The site on pyrrolidone-carboxylate peptidase posed a problem of mixed chemistry. Its helices offered leucine, isoleucine and alanine side chains, which gain from being shielded from water, but among them and in the adjoining loops sat charged and polar groups, which are costly to bury without a partner. A binder had to accommodate both.

Target sequence: MTQSRPIILLTGFGAFPGVAHNVTADFVPKLAKSARALFADYDIVTEILPVAWERGPLRLGALLNGNAPVLALHFGVASASKGFRIELTGRNVCAPRPDADGALPPLSSIIAGGAASIAATLPVDDIVSRLKIADVPCCTSNDAGDYLCNVILYQSLTTAALAERPFMAGFIHMPEWLSEASGPFEDGHLTWNGALAGGLEMIATCLEAIEGDGRTSSARSGIRGNPSDWKTRR

The starting binder was a nanobody: QVKLEESGGGLVQAGGSLRLSCAASGRSFFIMDSGWFRQTPGKERELVAAIDWNGDSTHYADSVKGRFTISRDNAKSTVYLQMNSLKPEDTAVYYCAAKYSRGEYDYWGPGTQVTVSS

Here is the predicted structure of the unmutated complex.
């Protein structure tokens, strides 16, 4: 073997107080199975992260360092969401909420002295456009919350910005449950069919942006975009 | 934008078989439902067979059930129609079409002629 395939990291979350079963723990492996078949030029690494102030970030750090992905796409649940909610911003905050271990965050910030916020690097306008064409319910958000979803987003973005080769990263919230109905939605609520189709579409959109900028291969000419301007707007 | 192109048509004797292929290019075919339609002169296009984007569900016109099989290979961006036990009545132009799950068939190939001689 002369060269390893570039890596896509997909993560979900496990159980936490009030949520005995996290749908992302089922969704992420199913998405990865389809994505491996479709995007055969990439290796796909999956992980179900603990909803834990200490164990979660430690595990994510090991995954990012050990895999050096070109794309890190994180999934979590939002109780009010009916579709995909594409998060635009990670914030340097931790709420004083118990995690799955019953622990509180050690600090009120994720990184002491770190930036107050950091922008996601997903090609959001293209993702939204393609999801809408496919009738997959979606919206954007500047508020990923202040719990483990936001922590993982902030850490992944910070790590990506400081990496020797910056990588694309973002967080997608989804409903706590997915409908079994056919088609992409039922009464405005995301179905399993829509979630899997939409997840593949989001990965494809991200990879197109990465490949257009040359980030997946050292042999490609290096077009490097500003993370906030990853792709041409309009 | 998806572009579709059929191949595999031609002349075949009654009782014979043909396999039609529909090659797709462009983005997002892997999440689109697809179908085969056929049309004879002076008649409306009719749906022959349909398959959803992930291959889990298929549908066939009564006139072709048991003789035709639709399938897809998303890694190759291709949909197939295996046509067995062909009859002169199957003579038509066959069109590949695609749509998003809740949409209408908005993407069409140019068609391929199938002629079944007796």
């Amino acid at each position: 073997m002369t060269q390893s395939r570039p890596i896509i990291l997909l993560t979900g979350f496990g159980a936490f107080p009030g949520v005995a079963h996290n749908v992302t723990a089922d969704f992420v492996p199913k998405l990865a199975k389809s994505a491996r078949a479709l995007f055969a030029d990439y290796d796909i690494v999956t992980e179900i992260l603990p909803v834990a102030w200490e164990r979660g970030p430690l595990r994510l750090g090991a995954l990012l360092n050990g895999n050096a992905p070109v794309l890190a796409l994180h999934f979590g649940v939002a109780s009010a969401s009916k579709g995909f909610r594409i998060e635009l911003t990670g914030r340097n905050v931790c709420a004083p909420r118990p995690d799955a271990d019953g622990a509180l965050p050690p600090l009120s910030s994720i990184i002491a002295g770190g930036a107050a916020s950091i922008a996601a690097t997903l090609p959001v306008d293209d993702i939204v456009s393609r999801l809408k064409i496919a009738d997959v319910p979606c919206c954007t958000s500047n508020d990923a919350g202040d719990y483990l979803c936001n922590v993982i987003l902030y850490q992944s973005l910070t790590t990506a910005a400081l990496a020797e080769r910056p990588f694309m990263a973002g967080f997608i919230h989804m409903p706590e449950w997915l409908s079994e109905a056919s088609g992409p939605f039922e009464d405005g609520h995301l179905t399993w069919n829509g979630a899997l189709a939409g997840g593949l579409e989001m990965i494809a959109t991200c990879l197109e942006a990465i490949e257009g900028d040359g980030r997946t291969s050292s042999a490609r000419s290096g077009i490097r975009g500003n993370p906030s301007d990853w792709k041409t707007r309009r | 934008q998806v572009k579709l192109e059929e191949s595999g048509g031609g002349l075949v004797q009654a009782g014979g078989s043909l396999r039609l292929s529909c090659a797709a290019s462009g983005r997002s075919f892997f999440i689109m439902d697809s179908g085969w339609f056929r049309q004879t002169p002076g008649k409306e296009r009719e749906l022959v067979a349909a398959i959803d984007w992930n291959g889990d569900s298929t549908h066939y016109a009564d006139s072709v059930k048991g003789r035709f099989t639709i399938s897809r290979d998303n890694a190759k961006s291709t949909v197939y129609l295996q046509m067995n036990s062909l009859k002169p009545e199957d003579t038509a132009v066959y069109y590949c079409a695609a749509k998003y799950s809740r949409g209408e068939y908005d993407y069409w190939g140019p068609g391929t002629q199938v002629t079944v001689s007796s």

Residues are numbered sequentially along each chain, not by an antibody scheme, and every mutation lay in one of the nanobody's three binding loops, CDR1 to CDR3. All structures and effects came from a predictive model's assessment of the interface, and none was measured. Each candidate was compared with the parent sequence, meaning the best design up to that point.

## Candidate 1: position 106

Basically, p.Asp106Gly left predicted binding about where it was. Asp106, in CDR3, had no stable partner on the target, and glycine only grazed target Thr232. The acidic side chain apparently contributed little, and the parent sequence was kept.

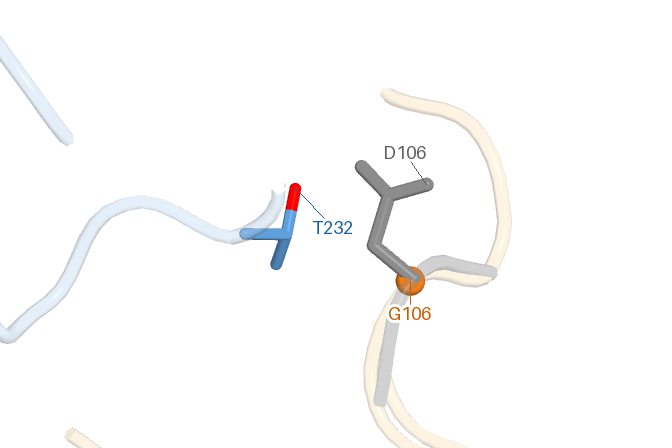
The p.Asp106Gly site is shown near target Thr232, with the old binder laid onto the new pose, the old residue in gray, the new in orange and the target in blue. Dashes in these pictures mark polar contacts in a single prediction; the discussion ignores those that don't recur across predictions.

## Candidate 2: positions 28 and 53

The predicted effect of p.Ser28Thr/p.Trp53Tyr on binding was strongly unfavorable. Ser28 in CDR1 had hydrogen-bonded to target Glu201, while Trp53 in CDR2 had hydrogen-bonded to target Asn193 and covered Leu196, Ala197 and Leu200. The candidate could not be placed reliably, so either threonine's extra methyl group or tyrosine's smaller, hydroxyl-tipped ring might have been responsible.

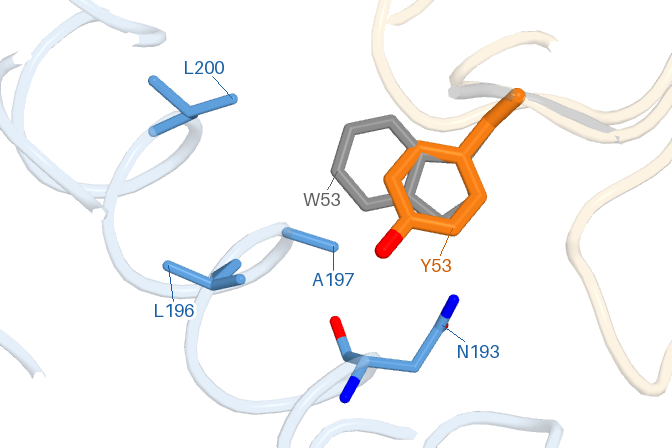
The p.Trp53Tyr mutation is overlaid on the parent pose beside target Asn193, Leu196, Ala197 and Leu200.

## Candidate 3: positions 27 and 30

With p.Arg27Lys/p.Phe30Leu in place, modelled binding fell sharply. In CDR1, Arg27 had rested against target Arg130 despite their like charges, and Phe30 against target Leu38, Leu200, Glu201 and Ala204. No dependable complex emerged. Charge and hydrophobicity were conserved, which suggested that the flat shape of the guanidinium group, the ring or both mattered.

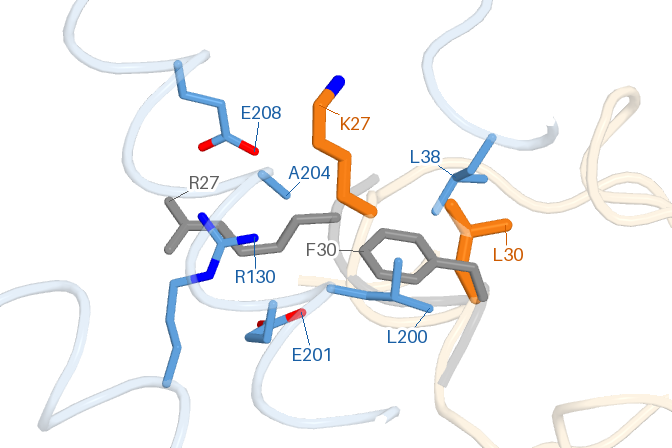
The p.Arg27Lys/p.Phe30Leu pair is overlaid on the parent pose near target Leu38, Arg130, Leu200 and Glu201.

## Candidate 4: position 100

The mutation p.Tyr100Arg pushed predicted binding far downward. Tyr100 in CDR3 had lain against target Ile133 and Ala134, whereas the arginine variant found no convincing position. Those nonpolar side chains offer nothing to compensate a charge, so a ring probably suited them better.

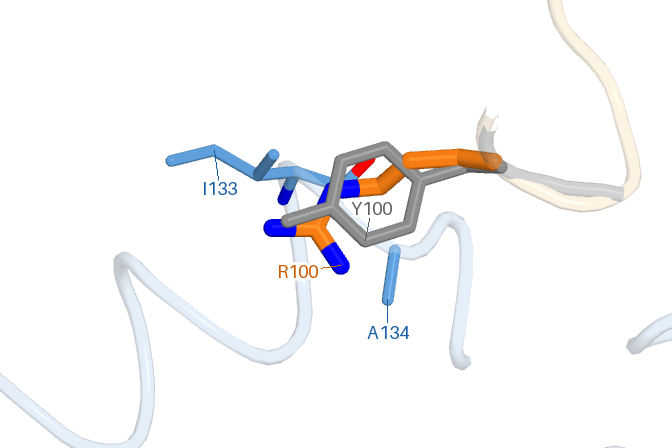
The p.Tyr100Arg mutation is superimposed on the parent pose beside target Ile133 and Ala134.

## Candidate 5: positions 30 and 53

For p.Phe30Trp/p.Trp53Met, the computed effect on binding was unfavorable. Trp30 kept the old ring's partners, reached target Phe39 and Ala197, and hydrogen-bonded to Glu201. Met53 touched target Gly183, Pro184, Asn193 and Ala197, but gave up Leu196, Leu200 and the hydrogen bond to Asn193.

Elsewhere, binder Asn54 gained a hydrogen bond to target Asn193, binder Ile31 reached target Ala134, and binder Arg102 lost target Pro184. The new contacts evidently did not offset the costs, and the parent sequence stayed.

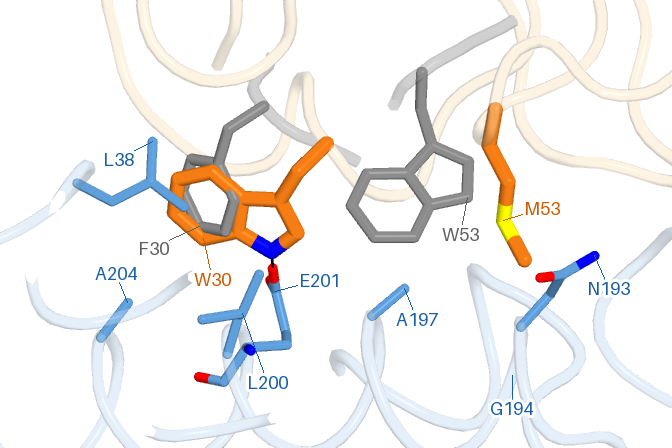
The p.Phe30Trp/p.Trp53Met pair is shown among target Leu38, Asn193, Ala197, Leu200 and Glu201.

## Candidate 6: positions 30 and 106

With p.Phe30Tyr/p.Asp106Ala in place, predicted binding rose, and this candidate became the parent sequence. Tyr30 still lay against target Leu38 and Leu200, lost Ala204, and now hydrogen-bonded to Glu201. Binder residue 106 had no lasting contact before or after. A ring with a polar tip plausibly suited this mixed surface, although neither mutation was tested alone.

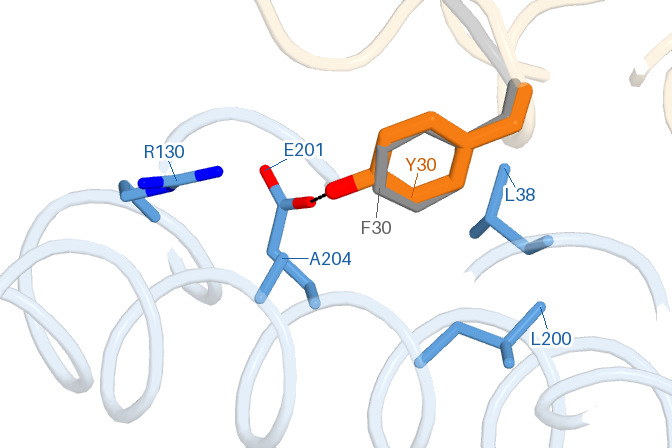
The p.Phe30Tyr mutation is shown with target Leu38, Arg130, Leu200, Glu201 and Ala204.

## Candidate 7: positions 30 and 102

Together, p.Tyr30Asn/p.Arg102Leu drove modelled binding steeply downward. Asparagine removed the ring that had covered target Leu38 and Leu200. In CDR3, Arg102 had touched target Pro184 and Phe185 and hydrogen-bonded to the latter's backbone, which a leucine side chain cannot do. The resulting pose was uncertain, and either loss could have mattered.

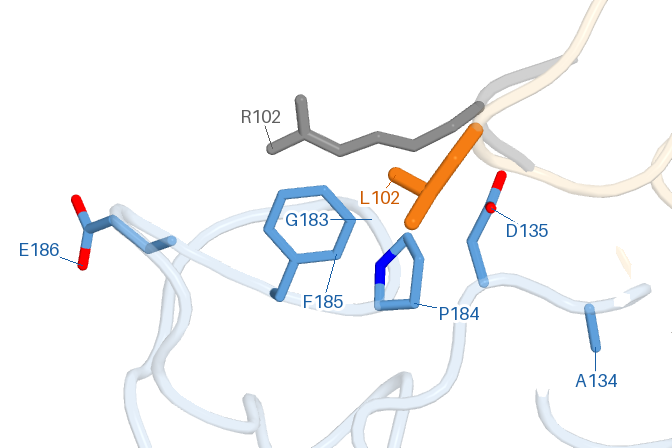
The p.Arg102Leu mutation is overlaid on the parent pose near target Asp135, Pro184 and Phe185.

## Candidate 8: positions 30 and 31

The expected effect of p.Tyr30Ser/p.Ile31Ser on binding was severely unfavorable. Tyr30 had covered target Leu38 and Leu200, and its neighbor Ile31 had met target Ala197 and Glu201. The new contacts could not be trusted, but two small polar serines probably supplied too little nonpolar surface.

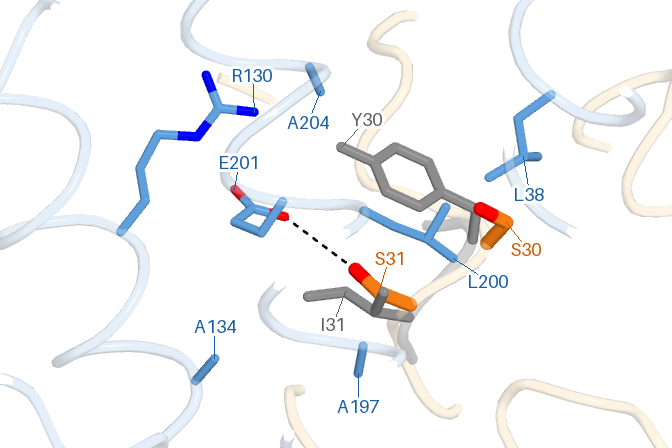
The p.Tyr30Ser/p.Ile31Ser pair is shown with target Leu38, Ala197, Leu200 and Glu201.

## Candidate 9: positions 31 and 100

With p.Ile31Arg/p.Tyr100Leu, computed binding fell a long way, and no reliable pose remained. Arginine put a long, charged chain where Ile31 had met target Ala197 and Glu201, while leucine replaced the ring beside target Ile133 and Ala134. Either change could have spoiled the fit.

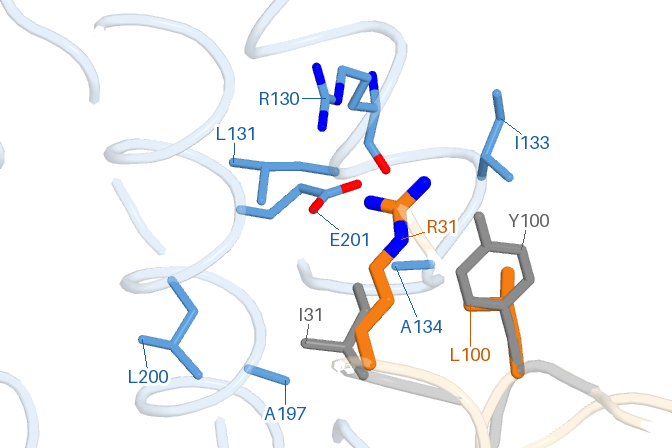
The p.Ile31Arg/p.Tyr100Leu pair is superimposed on the parent pose near target Ile133, Ala134, Ala197 and Glu201.

## Candidate 10: position 27

Basically, p.Arg27Tyr sent predicted binding sharply downward. In the current parent sequence, Arg27 both leaned on target Arg130 and formed a salt bridge with target Glu208. The tyrosine variant could not be positioned with confidence. A neutral ring cannot make that salt bridge, which may have outweighed any relief from repulsion between the arginines.

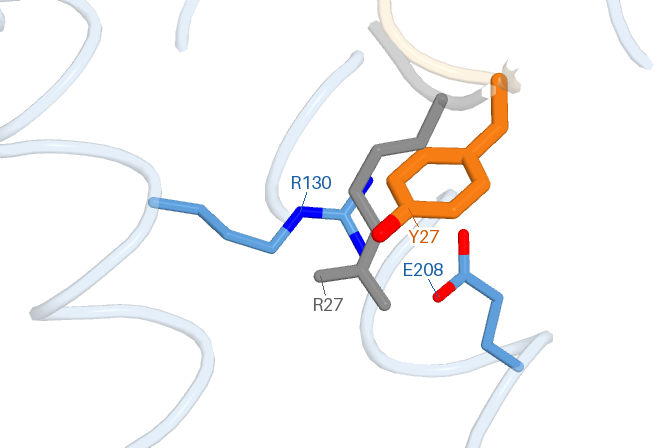
The p.Arg27Tyr mutation is overlaid on the parent pose beside target Arg130 and Glu208.

## Candidate 11: positions 30 and 32

The modelled effect of p.Tyr30Phe/p.Met32Phe on binding was strongly unfavorable, leaving the complex ill defined. Phe30 lacked the hydroxyl that had bonded to target Glu201, yet it had been tolerated in the starting design. Met32 had no consistent target contact, so a ring there might have disturbed CDR1 indirectly, though the contacts did not establish this.

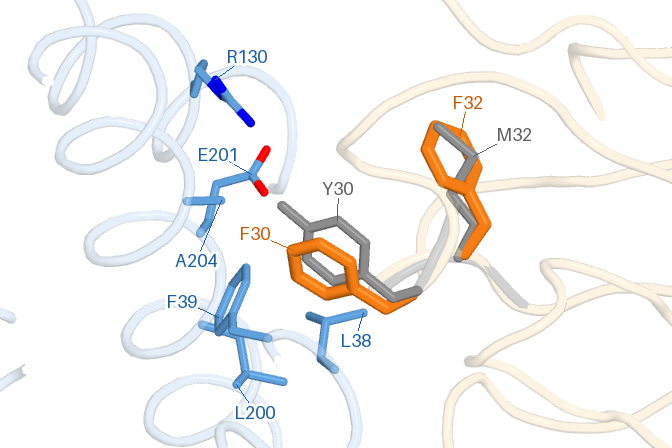
The p.Tyr30Phe/p.Met32Phe pair is overlaid on the parent pose near target Leu38, Phe39, Leu200 and Glu201.

## Candidate 12: position 31

With p.Ile31Lys in place, predicted binding dropped steeply. Ile31 had rested on target Ala197 and Glu201, and lysine yielded no credible arrangement despite the nearby negative charge. This position seemed to need nonpolar packing more than a charge partner, consistent with the earlier serine and arginine candidates.

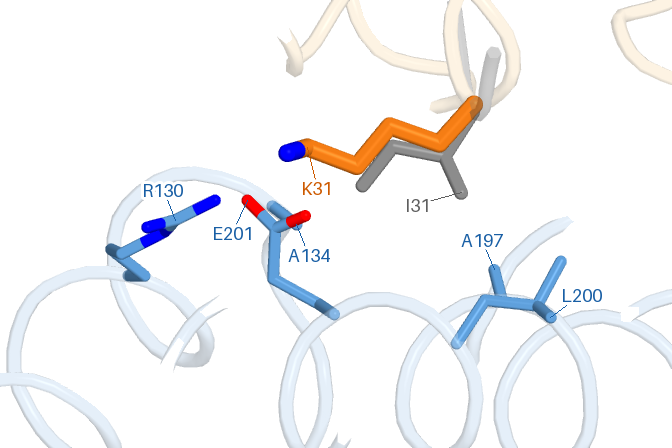
The p.Ile31Lys mutation is superimposed on the parent pose near target Arg130, Ala197 and Glu201.

## Candidate 13: position 30

On its own, p.Tyr30Trp pushed computed binding far downward. Tyrosine's fit against target Leu38, Leu200 and Glu201 gave way to an uncertain pose. Tryptophan had found a place here in candidate 5, also with a predicted loss, so the larger ring appeared awkward rather than impossible to accommodate.

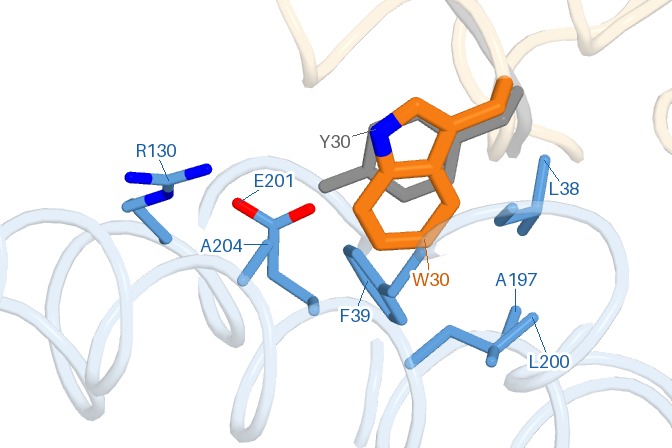
The p.Tyr30Trp mutation is shown among target Leu38, Phe39, Leu200 and Glu201.

## Candidate 14: position 53

The predicted effect of p.Trp53Phe on binding was favorable, and the mutation joined the parent sequence. Phe53 retained target Leu196 and Ala197 but lost Leu200 and Asn193, including the hydrogen bond. The contacts alone did not explain the gain, though a smaller ring may have seated more easily against the helix.

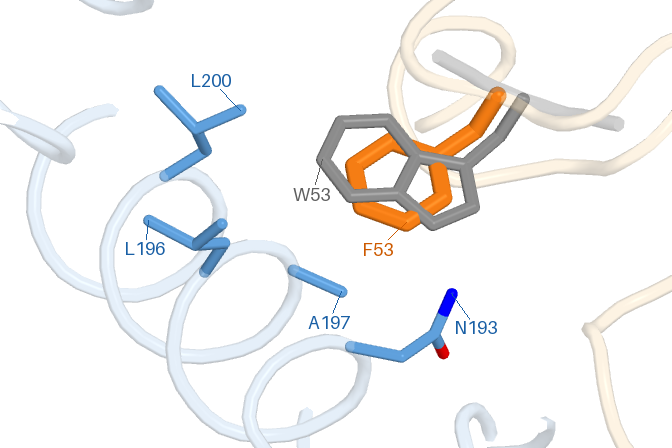
The p.Trp53Phe mutation is shown beside target Asn193, Leu196, Ala197 and Leu200.

## Candidate 15: positions 53 and 100

With p.Phe53Tyr/p.Tyr100Phe in place, modelled binding fell sharply, with no trustworthy pose. One hydroxyl was added to the ring facing target Leu196 and Ala197, and another was removed from the ring facing target Ile133 and Ala134. Tyr53 had now appeared in two large losses, suggesting a poorly tolerated hydroxyl, but a second mutation accompanied it each time.

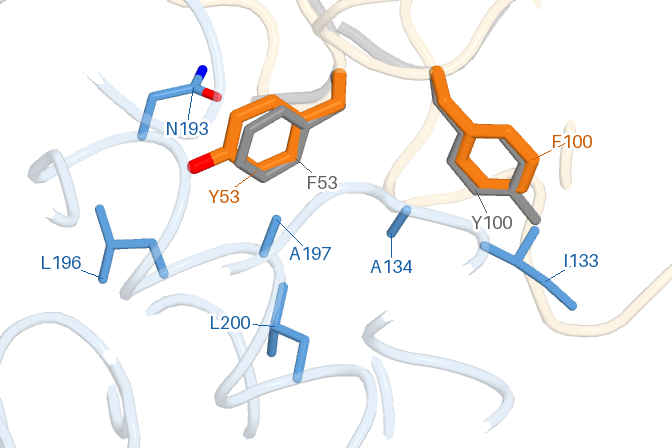
The p.Phe53Tyr/p.Tyr100Phe pair is overlaid on the parent pose near target Ile133, Ala134, Leu196 and Ala197.

## Candidate 16: positions 101 and 102

Jointly, p.Ser101Met/p.Arg102Ser pushed predicted binding upward, and both were kept. In CDR3, Met101 traded serine's hydrogen bond to target Asn193 for packing against Gly183, Pro184 and Asn193. Ser102 lost arginine's contact with target Phe185, retained Pro184 and hydrogen-bonded to Asp135. Binder Phe53 also reached target Asn193. Moving the long side chain one position along may have matched the target's loops better, but neither mutation could be credited alone.

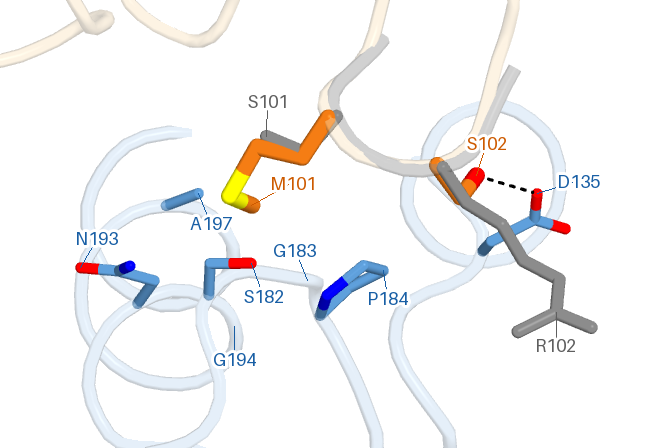
The p.Ser101Met/p.Arg102Ser pair is shown with target Asp135, Gly183, Pro184 and Asn193.

## The resulting design

Candidate 16 was the best overall. It carried p.Phe30Tyr/p.Trp53Phe/p.Ser101Met/p.Arg102Ser/p.Asp106Ala and had a confidently modelled interface, with far better predicted binding than the starting nanobody.

Final sequence: QVKLEESGGGLVQAGGSLRLSCAASGRSFYIMDSGWFRQTPGKERELVAAIDFNGDSTHYADSVKGRFTISRDNAKSTVYLQMNSLKPEDTAVYYCAAKYMSGEYAYWGPGTQVTVSS

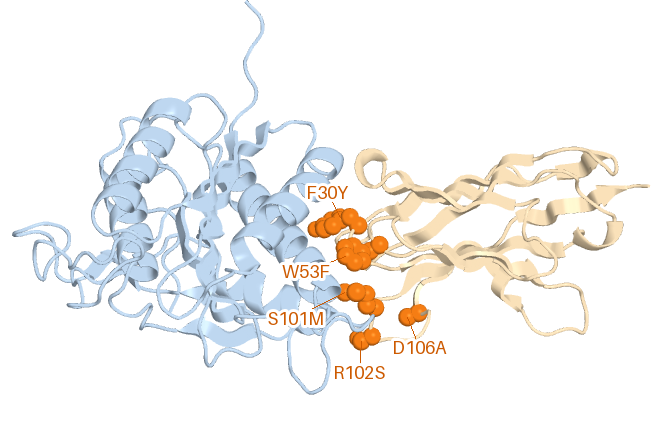
The whole final complex is shown with the target in pale blue, the binder in pale orange and the side chains that differ from the start as orange spheres.

In CDR1, the predictions favored nonpolar packing edged by polar partners. Arg27 paired with target Glu208, Ser28 hydrogen-bonded to target Glu201, and aliphatic Ile31 covered target Ala197 and Leu200. Tyr30 did both jobs, lying against target Leu38, Leu200 and Ala204 while hydrogen-bonding to Arg130 and Glu201.

In the other loops, they favored a plain phenyl ring at binder position 53 against target Asn193 and Ala197, and tyrosine at 100 against target Ile133 and Ala134. A flexible nonpolar chain at 101 went with a small hydrogen-bonding one at 102, near target Pro184 and Asp135. Binder position 106 played no evident direct part.

Among single mutations, the predictions argued against tyrosine at 27, tryptophan at 30, lysine at 31 and arginine at 100. Paired mutations cast less certain doubt on nonaromatic residues at 30, phenylalanine at 32 and tyrosine at 53. Overall, they favored close-fitting rings and aliphatic chains on the target's nonpolar patches over larger rings or added charge.